Client: The target is 4-hydroxybenzoyl-CoA thioesterase from Microbacteriaceae.

Target sequence: MNNGRYLSLFDLGRWDLLIRTGLFDAMKERGWYAVVSSETITFRKSLELWQRFDVESRFIGHDDKALFMEHRAVVDGEVYAKVIVRARMLRRTGGTVSHEEFFGALGRPEDVPGVEDWIHDWAAVSALPPTKAPAPSVWAD

Starting minibinder: GKKNTSVLSLENLEKLDEEIAKLPNPDDYDEVKKVFKKYFPDVDYSDEEMFKEFYGKFKAAIYQ

Predicted complex (target, then binder):
């Protein structure tokens, strides 16, 4: 399985999750949209070209500015790949939608496992400068 | 509320694609929607713009 196909299937799964939870319509009504800020993928076992698998997707929690989602490629109950996505919620009129505003308007989902400490650490360490700050393309000397 | 999980079966996505290919006019979104509803019942099919974008993502996922 090439990495492009994983990303396409996970993107479809993310849309399906948002649609079936009612979040897609609620965000569209408010002019809110999500932008992926960071994504990590771990490959455990290679899929064969013809192999059938499931894509599992779920909301796992949030921080002050973003939502976290998890995707898995699963064959017969076994995880072959796992993705964590951090996505910021923005409004089309500008600015970030805080988690308080987001959940105050839309309600909090049930059965959310919570974001593990390492995921918060990963999000902090992997962050790039905000768009208003300089981010020159240089290689360390 | 609703379950906090989505499951996409690649086998079912391929079956959906095969059913669409068998339609007399697979470019007719009304015909495609009838097939899609069996696999994605929660989609709001009256939202044409959203459906077209979702269908595009489905095609991208199948035809990488």

Consultant: All structures and binding outcomes here are computed by a model, and none is measured.

Client: What does F54→Y do to the binder?

Consultant: It comes out behind in the prediction. F54, in the binder's third helix, rests against the target's L12, W15 and I19. Tyrosine keeps those contacts and hydrogen-bonds to the target's D16, but the binder's F40 and D42 lose their packing on the target's D16 and R20. The hydroxyl may cost more in disturbed packing than its bond repays.

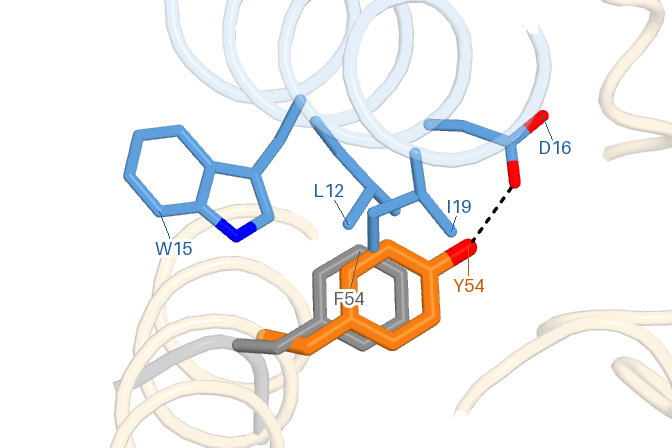
F54→Y beside the target's L12, W15, D16 and I19, with the old side chain gray, the new one orange and target residues blue. Each close-up shows one of several predicted models, with close polar atoms joined by dashes; the text counts only contacts that most of the models share.

Client: How about L8→R, K57→G and Q64→S together?

Consultant: The calculation strongly disfavors this mutant and finds no reliable pose. Originally, the binder's strand residue L8 lies against the target's L12, G13 and D16, K57 forms a salt bridge with the target's D11, and Q64 hydrogen-bonds to the target's S8. Burying arginine or putting glycine in a helix could each be costly, but the changes cannot be separated.

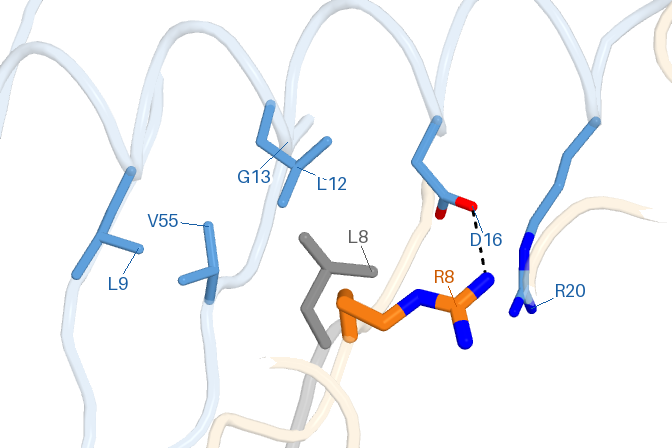
L8→R with the target's L9, L12, G13, D16, R20 and V55.

Client: And L13→Q, in the binder's first helix?

Consultant: It ranks lower. Leucine touches the target's L12, whereas glutamine meets the target's W50 in a shifted pose. The binder's E14 also loses its salt bridge to the target's R52. Leucine's nonpolar bulk probably helps seat this helix, and the starting design remains the incumbent.

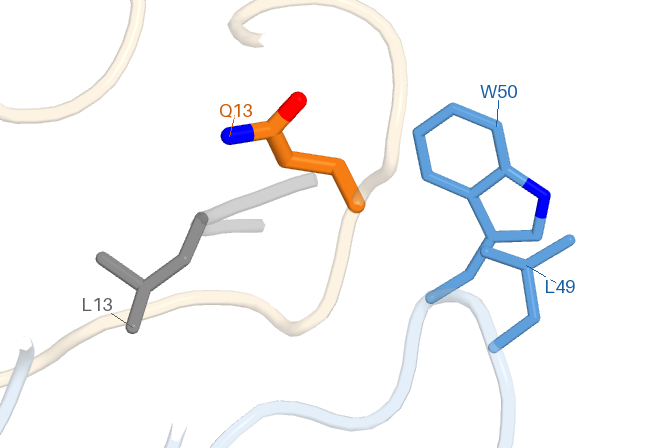
L13→Q near the target's L49 and W50, with the old binder overlaid on the new pose.

Client: What about the loop changes K3→S, D42→E and V43→F?

Consultant: The ranking is essentially unchanged, so none is kept. Binder position 3 only grazes the target either way. E42 preserves aspartate's salt bridge to the target's R20 and also reaches the target's I19, which F43 contacts just as valine does. The extra bulk seems tolerated, without a net benefit.

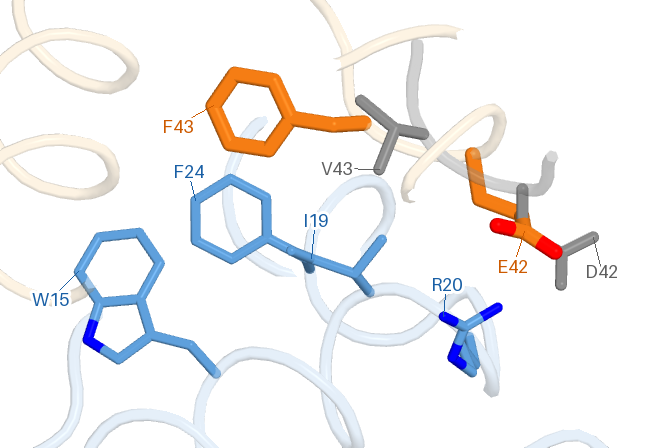
D42→E and V43→F with the target's W15, I19, R20 and F24.

Client: Suppose the binder takes S6→E, E11→D and F58→A.

Consultant: That comes out far behind in the prediction. S6, on the binder's strand, hydrogen-bonds to the target's D16, and glutamate puts a negative charge beside that acid instead. A58 still touches the target's L12, but with a much smaller side chain. Either could plausibly outweigh the new salt bridges, from E6 to the target's R20 and from the binder's D11 to the target's R52.

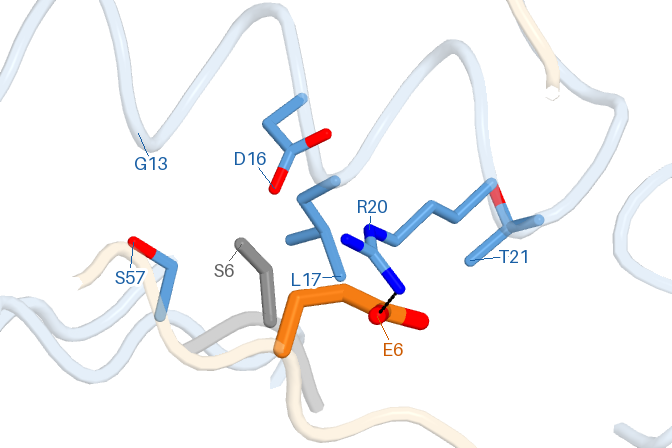
S6→E among the target's G13, D16, L17, R20, T21 and S57.

Client: Does K2→E alone make a difference?

Consultant: The calculation scores it about level with the incumbent. Lysine, near the binder's N-terminus, has no lasting target contact, and glutamate merely brushes the target's R20. Charge seems to matter little on so loosely engaged a residue. K2 stays.

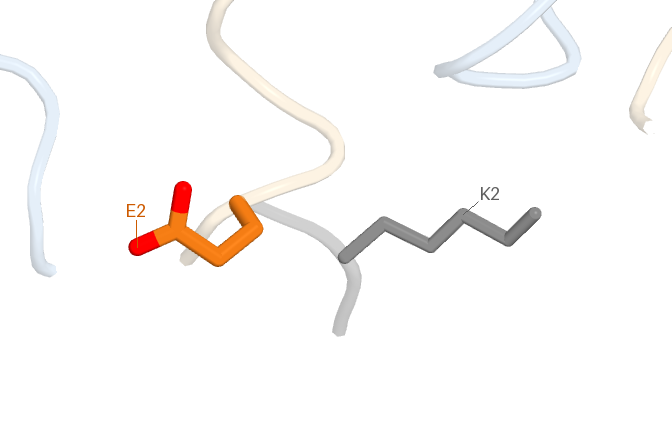
K2→E with the old binder overlaid on the new pose and no target residue close enough to draw.

Client: How does the mutant with K3→S, V7→K and L10→I fare?

Consultant: It ranks higher and becomes the incumbent. On the binder's strand, K7 keeps valine's contact with the target's D54 and adds a salt bridge to it. I10, in the first helix, retains the packing and backbone hydrogen bond with the target's F53 while also reaching the target's R52. S3, like lysine, hardly touches the target's T21. Charge pairing and closer packing may both contribute.

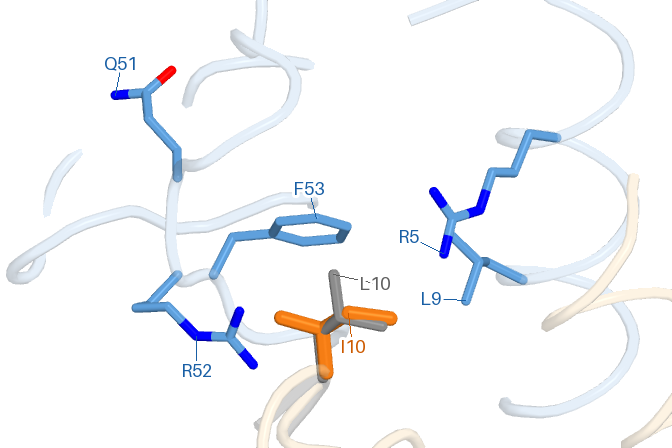
L10→I with the target's R5, L9, Q51, R52 and F53.

Client: From there, what about N4→S, I10→M and L13→V?

Consultant: This mutant ranks much lower. S4 keeps the backbone bond to the target's F59 but trades contacts with the target's R108 for others nearby. M10 exchanges the target's R52 for its L9, and the shorter V13 still touches the target's L12. The binder's S6 also loses its hydrogen bond to the target's D16. The strand may be less well seated, though no single change can be blamed.

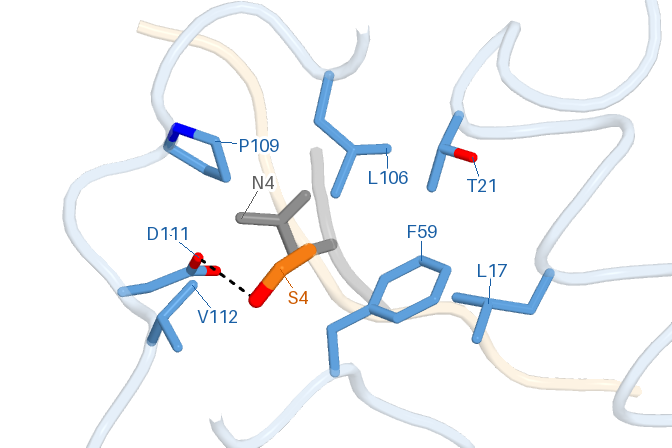
N4→S with the target's L17, T21, F59, L106, P109, D111 and V112.

Client: And L8→R combined with F40→L and V43→A?

Consultant: It is heavily disfavored by the calculation, with no dependable pose. In the incumbent, the binder's loop residues F40 and V43 cover the target's D16 and I19, and both changes shrink them. The two mutants carrying R8 both lack a credible pose, which suggests that a long, charged side chain fits poorly against the target's L12 and G13. Neither tests it alone, however.

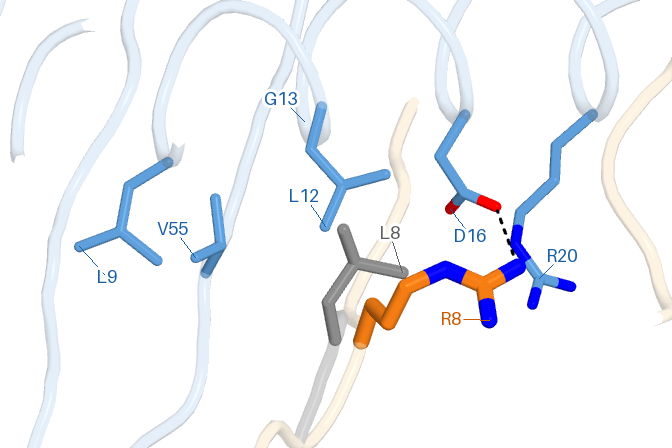
L8→R shown against the target's L9, L12, G13, D16, R20 and V55.

Client: What happens with just F58→I?

Consultant: It falls behind the incumbent in the prediction. Both side chains reach from the binder's third helix to the target's L12, but with isoleucine the binder's L8 loses contact with the target's G13, and I10 with the target's R52. Being nonpolar is apparently not enough here, and a broad aromatic ring may better support the surrounding packing.

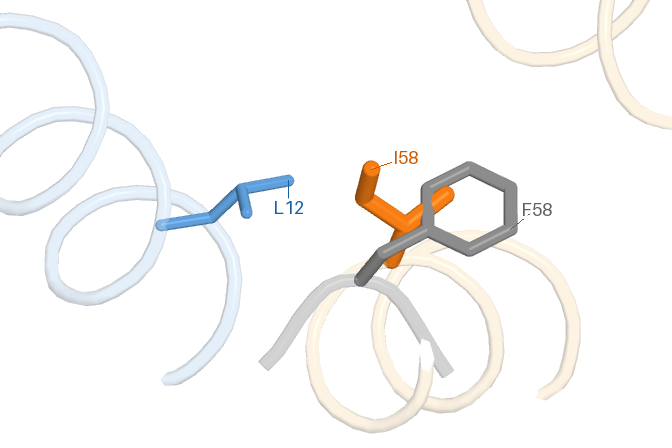
F58→I beside the target's L12.

Client: What about I10→L, restoring the starting residue?

Consultant: The calculation disfavors it. Leucine keeps the backbone bond and packing with the target's F53 but gives up the contact with the target's R52. This isolates one of the earlier changes and supports keeping I10. Its branch close to the backbone probably suits this spot, since neither leucine nor methionine packs against that arginine.

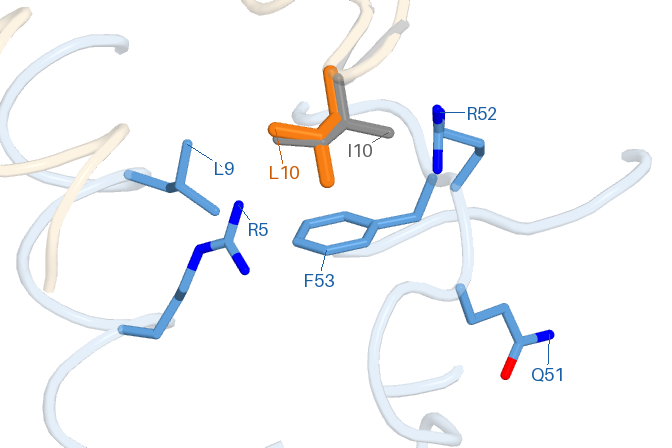
I10→L with the target's R5, L9, Q51, R52 and F53.

Client: How do S3→F, E11→R and A60→V do?

Consultant: Together they rank far lower. F3 gains packing on the target's R108, and V60, like alanine, only skims the target's S8. The binder's E11 lies against the target's R52, whereas R11 scarcely touches it. Repulsion between the two arginines is a reasonable suspect, though the other changes may share the cost.

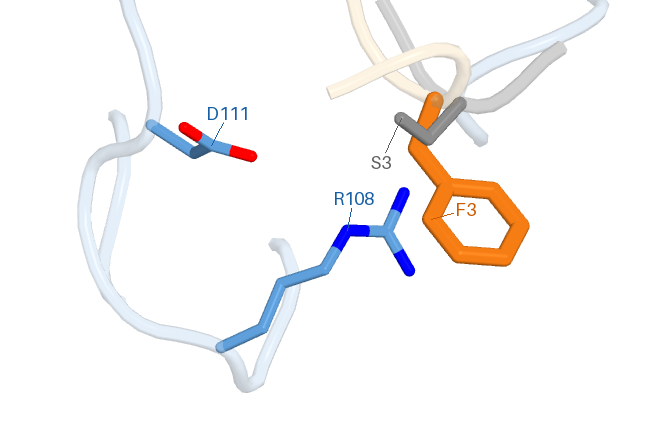
S3→F with the target's R108 and D111.

Client: What comes of T5→E, D42→L and V43→F?

Consultant: This mutant comes out ahead in the prediction and takes over as incumbent. E5, on the binder's strand, adds a salt bridge to the target's R58, which threonine only packs against. L42 swaps a salt bridge with the target's R20 for packing, and F43 stays on the target's I19. The binder's D44 also pairs with the target's K28. F43 appears in an earlier level result too, so it may not be enough alone.

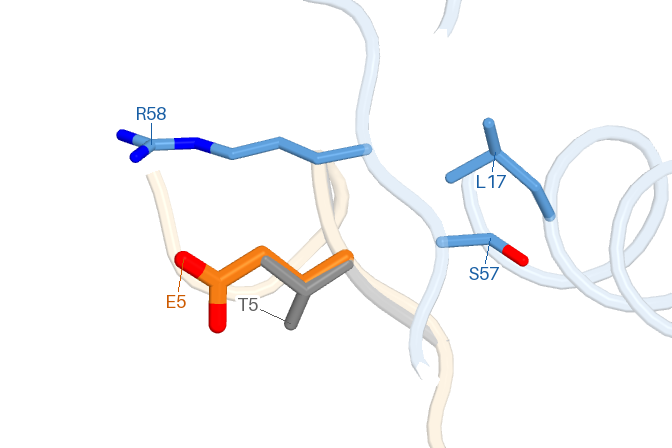
T5→E with the target's L17, S57 and R58.

Client: And then E5→D, S9→A and L42→F?

Consultant: The mutant ranks about the same, and the incumbent stands. D5 preserves the salt bridge to the target's R58, and F42 leans on the target's R20 as leucine does. Binder position 9 stays at the fringe of the target's F53 and D54. These changes largely conserve the contacts, which may explain the tie.

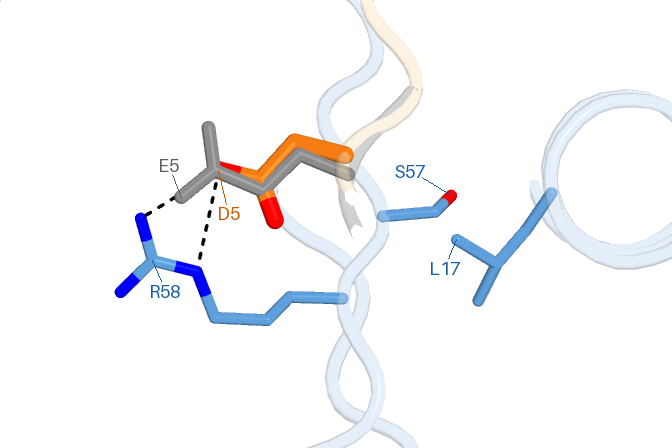
E5→D with the target's L17, S57 and R58.

Client: What about E5→V, K57→R and F58→Y?

Consultant: The calculation neither favors nor disfavors them, so they are not adopted. The binder's R57 maintains the salt bridge to the target's D11 and the packing on its W15. Y58 keeps a ring on the target's L12, consistent with an aromatic preference. V5 touches the target's R58 without a salt bridge, so that bridge is either dispensable or offset by the other changes.

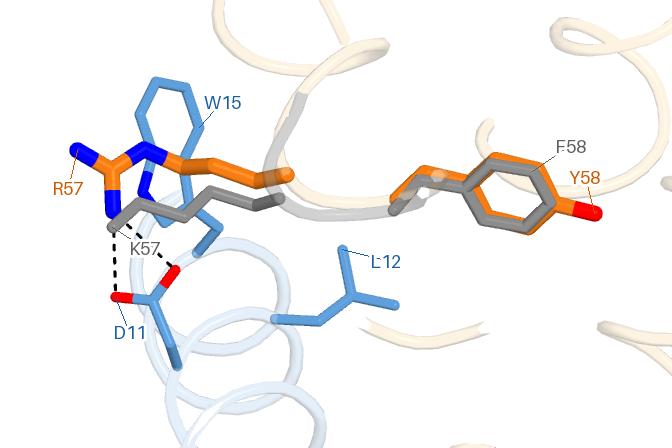
K57→R and F58→Y with the target's D11, L12 and W15.

Client: What does N4→P do?

Consultant: It is favored by the calculation and is kept. Proline has no backbone NH, and this binder loop position gives up its backbone bond with the target's F59 to pack on the target's E56. Its neighbors gain contacts: K2 rests on the target's R58, S3 makes a backbone hydrogen bond to that arginine, and E5 pairs with the backbone of the target's S57. Proline may stiffen the loop in a shape that improves strand pairing.

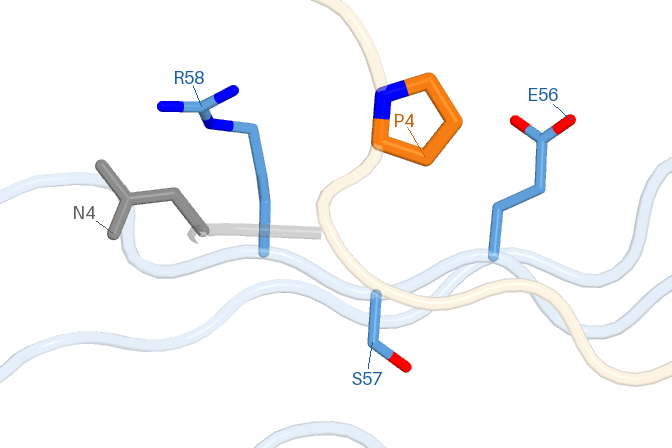
N4→P with the target's E56, S57 and R58, the old binder overlaid on the new pose.

Client: Which design is best overall?

Consultant: That mutant, which carries K3→S, N4→P, T5→E, V7→K, L10→I, D42→L and V43→F. It ranks far above the start, with a confidently predicted interface.

Its sequence: GKSPESKLSIENLEKLDEEIAKLPNPDDYDEVKKVFKKYFPLFDYSDEEMFKEFYGKFKAAIYQ

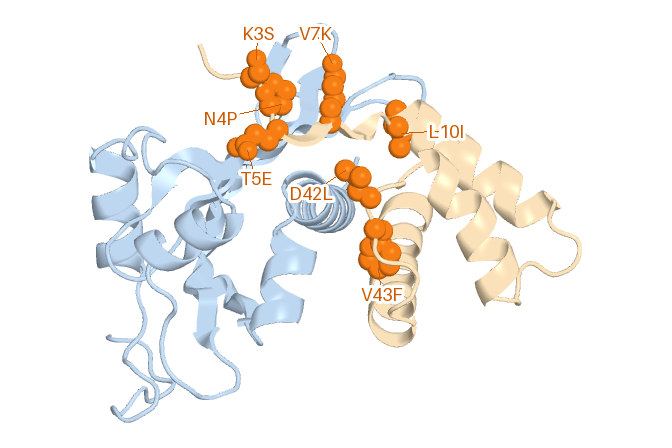
The whole final complex, with the target pale blue, the binder pale orange and side chains that differ from the start as orange spheres.

Client: So what does this target want from a binder?

Consultant: The predictions favor a strand that pairs with the backbone of the target's V55 and S57, with proline leading in at binder position 4. Along it, they favor a small hydrogen-bonding S6 facing the target's D16 and a nonpolar L8 against the target's L12. Isoleucine is preferred at binder position 10, beside the target's R52 and F53.

The target's helical patch of L12, W15 and I19 is best covered in these models by the binder's L13, a phenylalanine at 54 and an aromatic ring at 58. Around it, the favored design matches charges: the binder's K7 with the target's D54, K57 with the target's D11, E11 and E14 with the target's R52, and D44 and D47 with the target's K28. Binder positions 2, 5 and 42 appear more forgiving.

The predictions argue against glutamine at binder position 13, tyrosine at 54 and loss of the ring at 58. On the less direct evidence of combined changes, they also discourage arginine at 8, an acid at 6 beside the target's D16, and a positive charge at 11 facing the target's R52.